The target is coenzyme PQQ synthesis protein D (PqqD) from Sphingomonadaceae.

Target sequence: MIVRKQGDWLTASVGDEVLMMSADHGTYVGLNAVGARIWTLLDEIDDREDLCARLCEEFTVTPEVCAREVTMFLDALAAQGAIISEPSGGRSP

Starting nanobody, numbered sequentially along the chain: QLQLVESGGGLVQAGGSMRLSCAASRNIGYIETGWHRQAPGKQRELVAKIALFIRVFADSVKGRFTISRDNTKNTVYLQMNSLKVEDTAVYYCAADEVSIGQYYWGQGTQVTVSS

Folding the sequences together gives this model.
């Protein structure tokens, strides 16, 4: 699954957190430190499985919890119009 | 089972502030928890929700409301600032325990904003 940022989001860093606003949707989204890190990693990593693997290395979480919570987080971002997902063409890291 | 009990509602003047609490009967640290509200004659609407990584707010409350969680007290808070008469509603706490397919509602707390 390939994941890419989309939309015109105004972002501001507050410590290790990120605040996001979209003129198009009028929504206000707050990302905590982990969410902000995931948001940053999307500039470097576009494969969901690779993203989860990287986060498991960076944080003390089980792969099962990581996969579930990353999926919920990405779904919430997609629902806000901040990302788009598409099937991968058999990519490997 | 998860029991949710709201508190902190009442009467407040427009422009004022109020903090709602949602106390859970057990640990909710990983459970998506949020607030909905329903004014008389209107549909229940999302106000705010919080999970481990993300908080989302309805456009109608952005910049005025914040949401937080204290895992040591199994409690989620809704801080409401710059209150308007249109914020008058019954506010319900809700939790979505996705792992077992269960959704929970509190009994609600009345918030009344007077001009």
């Amino acid at each position: 699954m390939i994941v890419r940022k989309q939309g015109d989001w105004l972002t501001a860093s507050v410590g290790d957190e990120v605040l996001m606003m979209s003129a198009d949707h009028g929504t206000y989204v707050g990302l905590n430190a982990v969410g902000a890190r995931i948001w940053t990693l999307l500039d470097e990593i576009d494969d969901r499985e690779d993203l989860c693997a990287r986060l498991c290395e960076e944080f003390t979480v089980t792969p099962e919890v990581c996969a579930r919570e990353v999926t919920m987080f990405l779904d919430a971002l997609a629902a806000q119009g901040a990302i788009i997902s598409e099937p991968s063409g058999g990519r490997s890291p | 089972q998860l029991q949710l009990v709201e508190s902190g509602g009442g009467l407040v003047q427009a422009g004022g502030s109020m903090r709602l609490s949602c106390a859970a009967s057990r640990n909710i640290g990983y459970i998506e928890t949020g607030w909905h509200r329903q004014a008389p004659g209107k549909q229940r609407e999302l106000v705010a929700k919080i999970a481990l990584f993300i908080r989302v707010f309805a456009d109608s409350v952005k910049g005025r409301f914040t949401i937080s969680r204290d895992n040591t007290k199994n409690t989620v808070y809704l801080q409401m600032n710059s209150l308007k008469v249109e914020d008058t509603a019954v506010y319900y706490c809700a939790a979505d325990e996705v792992s077992i397919g269960q959704y929970y509602w509190g009994q609600g707390t009345q918030v009344t904003v007077s001009s």

All structures and binding effects described here are computed, not measured.

## Candidate 1: G29E

Predicted binding to the target after G29E is greatly improved. Neither glycine nor glutamate at this CDR1 position holds a steady contact with the target. The binder's neighbouring Tyr30, however, gains a hydrogen bond to target Glu69 and packing against Met72. Replacing a flexible glycine may favor a loop shape that presents the tyrosine. G29E enters the baseline.

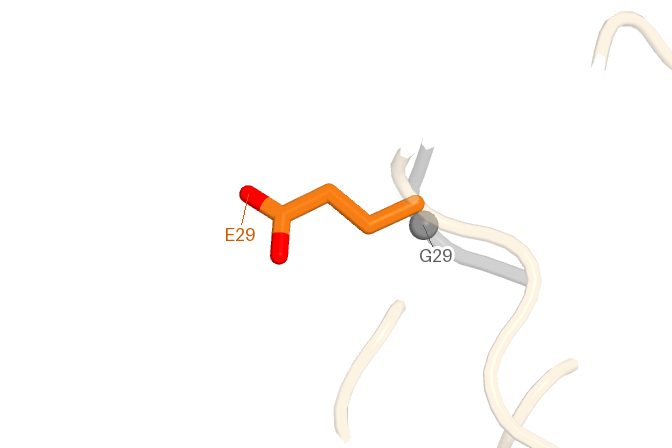
G29E, with the old binder laid onto the new pose, the old residue gray and the new orange; target residues, blue in close-ups, are too distant to appear. Each close-up shows one of several predicted models, with close polar atoms joined by dashes; a bond that most other predictions lack is treated as absent in the text.

## Candidate 2: Y30D

Following Y30D, modelled affinity decreases relative to the baseline. In CDR1, Tyr30 hydrogen-bonds to the target's helical Arg68 and Glu69 and rests against both, as well as Met72. Aspartate keeps only the Met72 contact. In the binder's framework, Asp59 also loses its hydrogen bond to the backbone of target Thr27, and Lys62 leaves target Met21. Tyrosine's reach and broad ring probably suit this helix, and it stays.

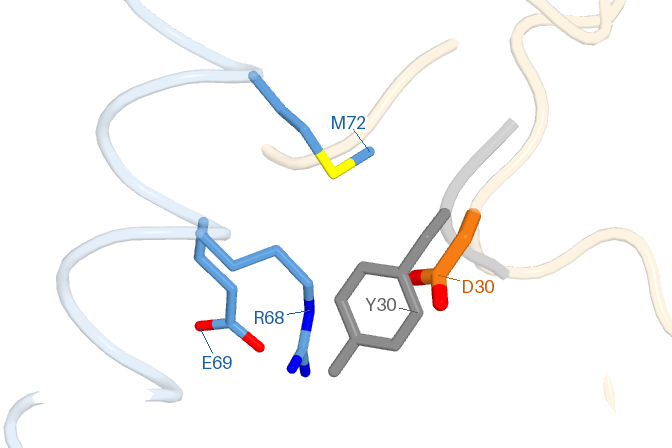
Y30D beside target Arg68, Glu69 and Met72.

## Candidate 3: V56T

Per the model, V56T lowers affinity sharply. Val56 in CDR2 lies against target Thr27, Val29 and Gln80, while the variant has no reliable pose from which to read contacts. Threonine has nearly the same shape but swaps a methyl for a hydroxyl, which suggests that polarity is costly here. The baseline keeps valine.

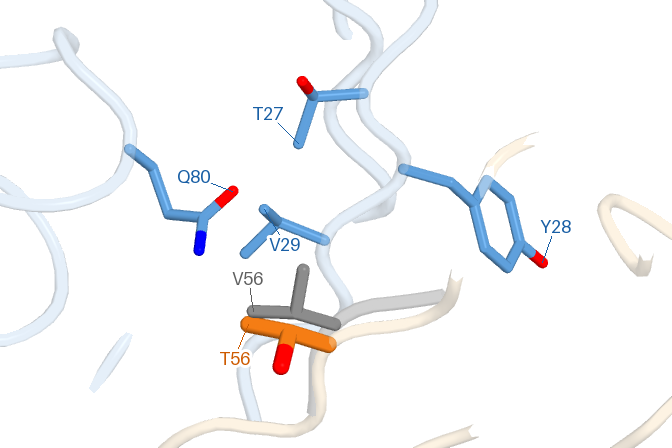
V56T with target Thr27, Tyr28, Val29 and Gln80.

## Candidate 4: E97D

If E97D is made, binding is expected to be better. The edit shortens an acidic CDR3 side chain by one methylene and preserves its charge. Neither residue touches the target consistently, so the contacts do not explain the gain. E97D joins G29E in the baseline.

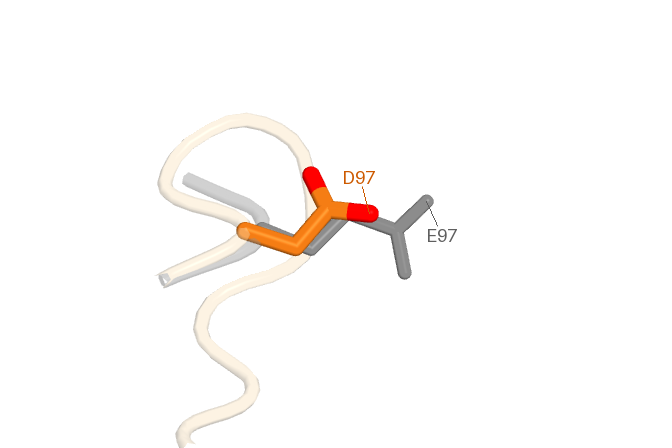
E97D, with no target residue near enough to draw.

## Candidate 5: R55T

When R55T is introduced into the baseline, predicted binding declines steeply. Arg55 in CDR2 forms a salt bridge with target Glu17 and a backbone-to-backbone hydrogen bond with Gly30. Threonine preserves the backbone bond but has neither the charge nor the length for the salt bridge, whose loss is the likely cause. The edit is dropped.

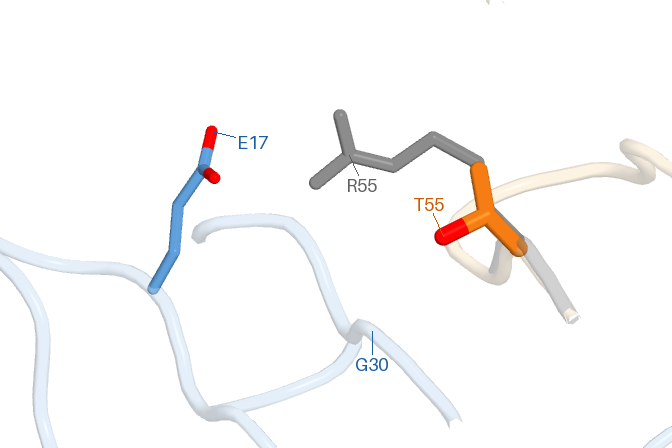
R55T near target Glu17 and Gly30.

## Candidate 6: A51L

Computed binding after A51L is improved. Ala51 in CDR2 makes no lasting target contact, whereas leucine reaches Met72 on the target helix. The larger aliphatic group plausibly buries more of this nonpolar side chain, which binder Tyr30 also touches. A51L is carried forward with G29E and E97D.

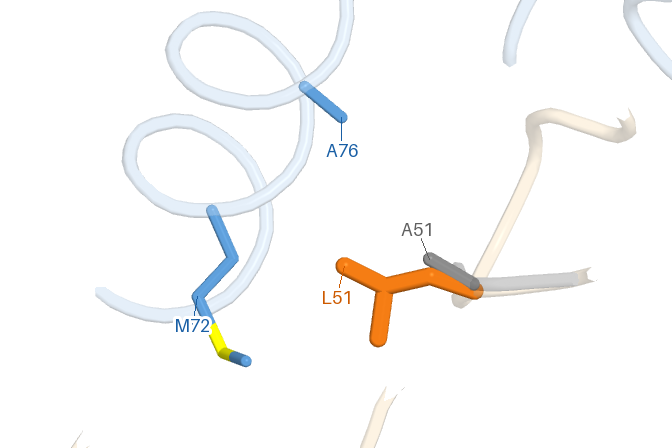
A51L beside target Met72 and Ala76.

## Candidate 7: F57P

Following F57P, predicted affinity falls far below the baseline. Phe57 in CDR2 meets target Tyr28 through both side-chain packing and a hydrogen bond between backbones. The proline variant cannot be placed with confidence. Proline lacks an aromatic ring and a backbone NH, so it probably disrupts both the packing and the pairing with this target strand. Phe57 stays.

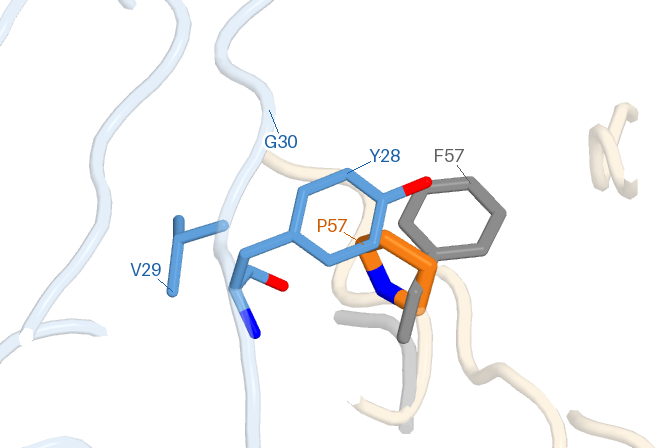
F57P laid onto the baseline pose, with target Tyr28, Val29 and Gly30.

## Candidate 8: Y30Q

Per the model, Y30Q greatly lowers affinity. Binder Tyr30 lies across target Arg68, Glu69 and Met72 and hydrogen-bonds to Glu69; with glutamine, no dependable pose emerges. Since a neutral replacement loses ground as well as the acidic Y30D, the missing ring is a likelier common cause than charge. The baseline is unchanged.

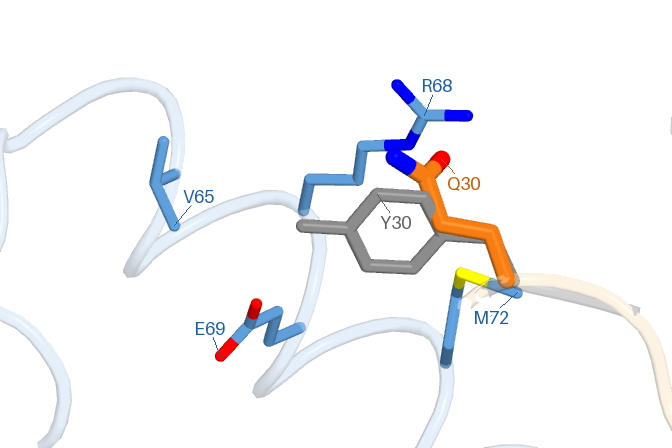
Y30Q laid onto the baseline pose, with target Val65, Arg68, Glu69 and Met72.

## Candidate 9: V56L

If V56L is made, binding is expected to be much poorer. In the current baseline, Val56 touches target Thr27 and Gln80, but the leucine variant's placement is uncertain. Leucine is still nonpolar, though longer and branched farther from the backbone. Together with V56T, this suggests that the site needs both valine's compact shape and its hydrophobicity. Valine is retained.

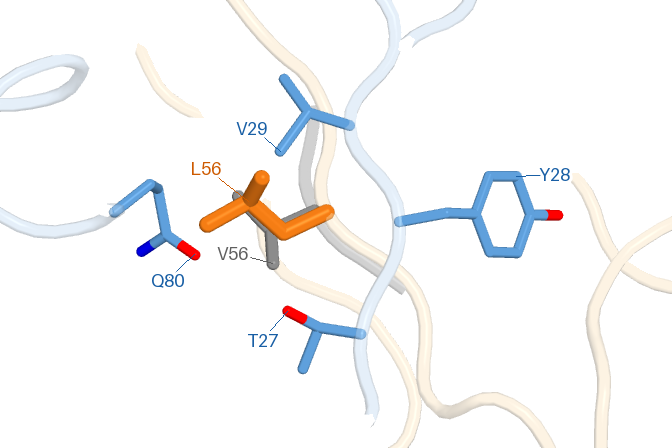
V56L laid onto the baseline pose, with target Thr27, Tyr28, Val29 and Gln80.

## Candidate 10: F53Y

When F53Y is introduced, modelled binding holds about steady. Phe53 in CDR2 nestles among target Asn32, Val34, Gly35, Ile38, Glu69 and Phe73, and its backbone hydrogen-bonds to that of Asn32. Tyrosine keeps all of this and adds a hydrogen bond to target Glu69. The new bond may only repay the cost of stripping water from the hydroxyl. The baseline keeps phenylalanine.

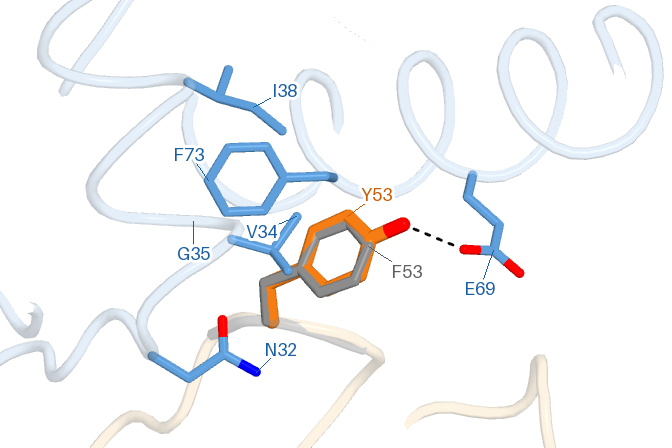
F53Y among target Asn32, Val34, Gly35, Ile38, Glu69 and Phe73.

## Candidate 11: R55L

Predicted binding after R55L is greatly reduced. Binder Arg55 pairs with target Glu17 and bonds to the Gly30 backbone, whereas the leucine variant has no convincing bound arrangement. With both polar and nonpolar neutral replacements faring badly, the charge pair looks important. Arginine stays.

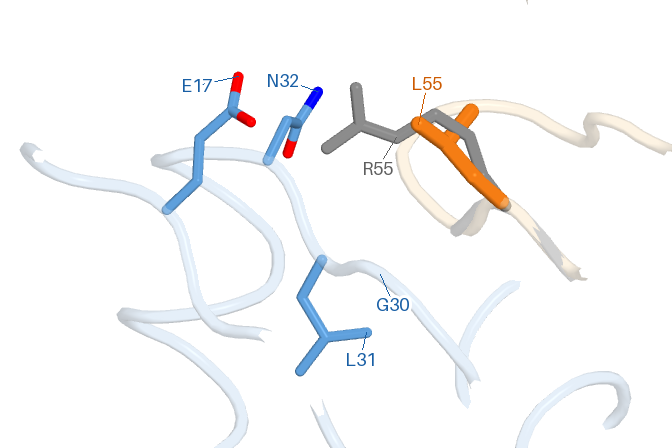
R55L with target Glu17, Gly30, Leu31 and Asn32.

## Candidate 12: I54V

Following I54V, computed affinity decreases sharply against the baseline. Ile54 in CDR2 fills a hydrophobic patch between a target strand (Val29, Leu31) and helix (Phe73, Ala76, Leu77). Valine, one carbon smaller, touches only Leu31 and Phe73, and appears too short to span the patch. The edit is not kept.

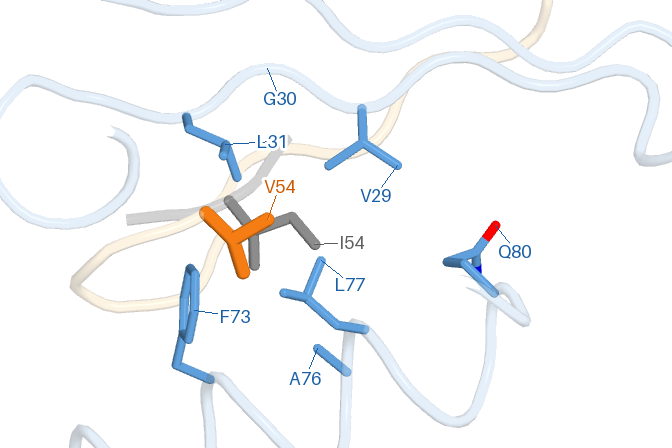
I54V facing target Val29, Leu31, Phe73, Ala76 and Leu77.

## Candidate 13: I54M

Per the model, I54M leaves affinity about the same. Methionine keeps all of isoleucine's partners and also reaches target Gln80. Nearby, binder Leu52 gains contact with target Phe73, while binder Leu51 loses target Met72. A flexible hydrophobic chain seems to fill the patch adequately, with the gains and loss perhaps cancelling. Ile54 remains in the baseline.

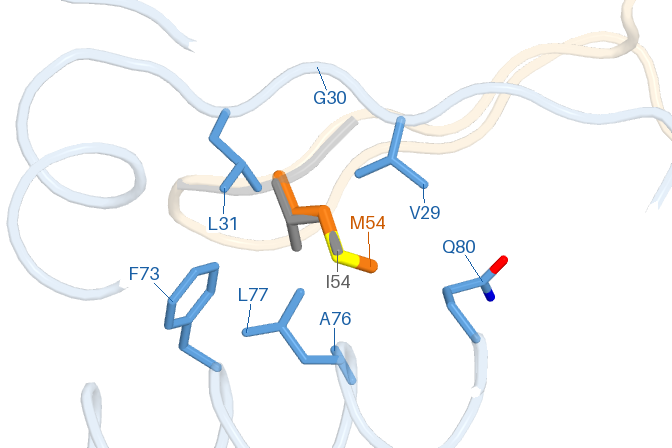
I54M among target Val29, Leu31, Phe73, Ala76, Leu77 and Gln80.

## Candidate 14: I54N

If I54N is made, binding is expected to be far poorer. The target residues that binder Ile54 touches are all nonpolar, and the asparagine variant yields no trustworthy pose. Its short, polar side chain would probably underfill the patch and bury an amide without good hydrogen-bond partners. The edit is set aside.

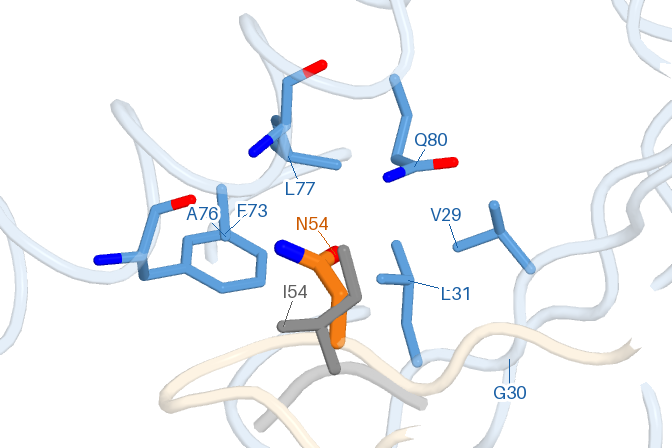
I54N laid onto the baseline pose, with target Val29, Leu31, Phe73, Ala76 and Leu77.

## Candidate 15: F57W

When F57W is introduced, predicted binding stays roughly level. Tryptophan preserves the backbone bond and packing with target Tyr28 and adds contact with Gly30. In the binder's framework, Asp59 no longer rests against target Thr27, and Gly63 loses its backbone hydrogen bond to target Tyr28. Unlike proline, a larger aromatic residue seems to be tolerated, though it brings no net gain. Phe57 is kept.

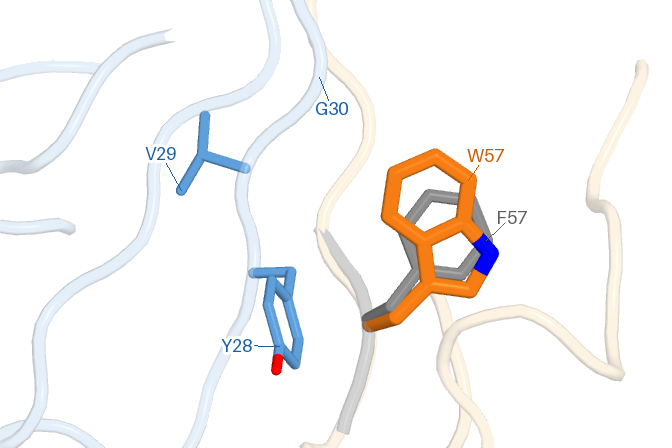
F57W beside target Tyr28, Val29 and Gly30.

## Candidate 16: F53G

Modelled binding after F53G is reduced. Glycine retains the backbone bond to target Asn32 but gives up all the ring's packing, including that against target Val34, Ile38 and Phe73. Since tyrosine preserves both the packing and the predicted affinity, the emptied site is the likely cause. The baseline stands.

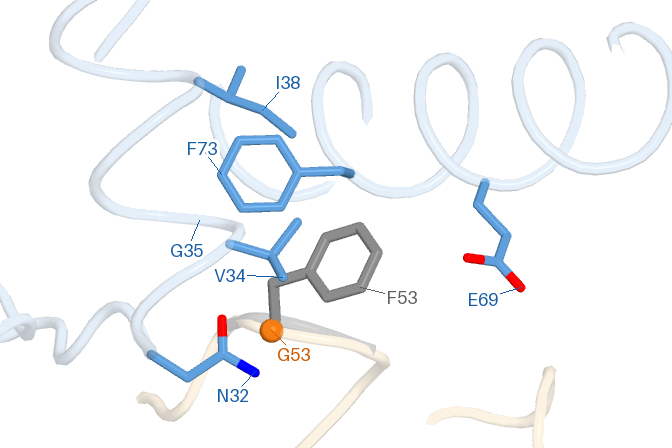
F53G with target Asn32, Val34, Gly35, Ile38, Glu69 and Phe73.

## The resulting design

The best design is candidate 6, which carries G29E, A51L and E97D. It is predicted to bind far better than the starting nanobody, and its interface is modelled with confidence.

Final sequence: QLQLVESGGGLVQAGGSMRLSCAASRNIEYIETGWHRQAPGKQRELVAKILLFIRVFADSVKGRFTISRDNTKNTVYLQMNSLKVEDTAVYYCAADDVSIGQYYWGQGTQVTVSS

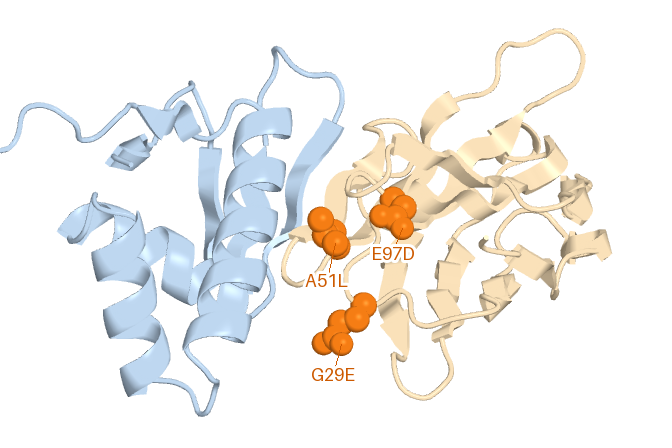
The final complex, with the target pale blue, the binder pale orange and the side chains changed by G29E, A51L and E97D as orange spheres.

## What PqqD wants from a binder

The predictions favor an interface centred on CDR2, whose backbone pairs with target Tyr28, Gly30 and Asn32. Along this stretch of the binder they prefer leucine over alanine at 51, phenylalanine or tyrosine at 53, and isoleucine or methionine at 54, covering largely nonpolar target surface. They also favor arginine at 55 for target Glu17, valine at 56, and phenylalanine or tryptophan at 57 against target Tyr28.

Outside CDR2, they favor binder Tyr30 against the target helix, glutamate over glycine at 29, and aspartate over glutamate at 97, the last two apparently acting indirectly. Glu29 ends up near the like-charged target Glu69, so its charge may not be what helps. Binder Leu52 and framework residues Asp59, Lys62 and Gly63 also touch the target but remain untested.

The changes to avoid, on these predictions, are removing the ring at binder position 30 or 53, shortening or adding an amide at 54, losing the positive charge at 55, making 56 polar or larger, and placing proline at 57.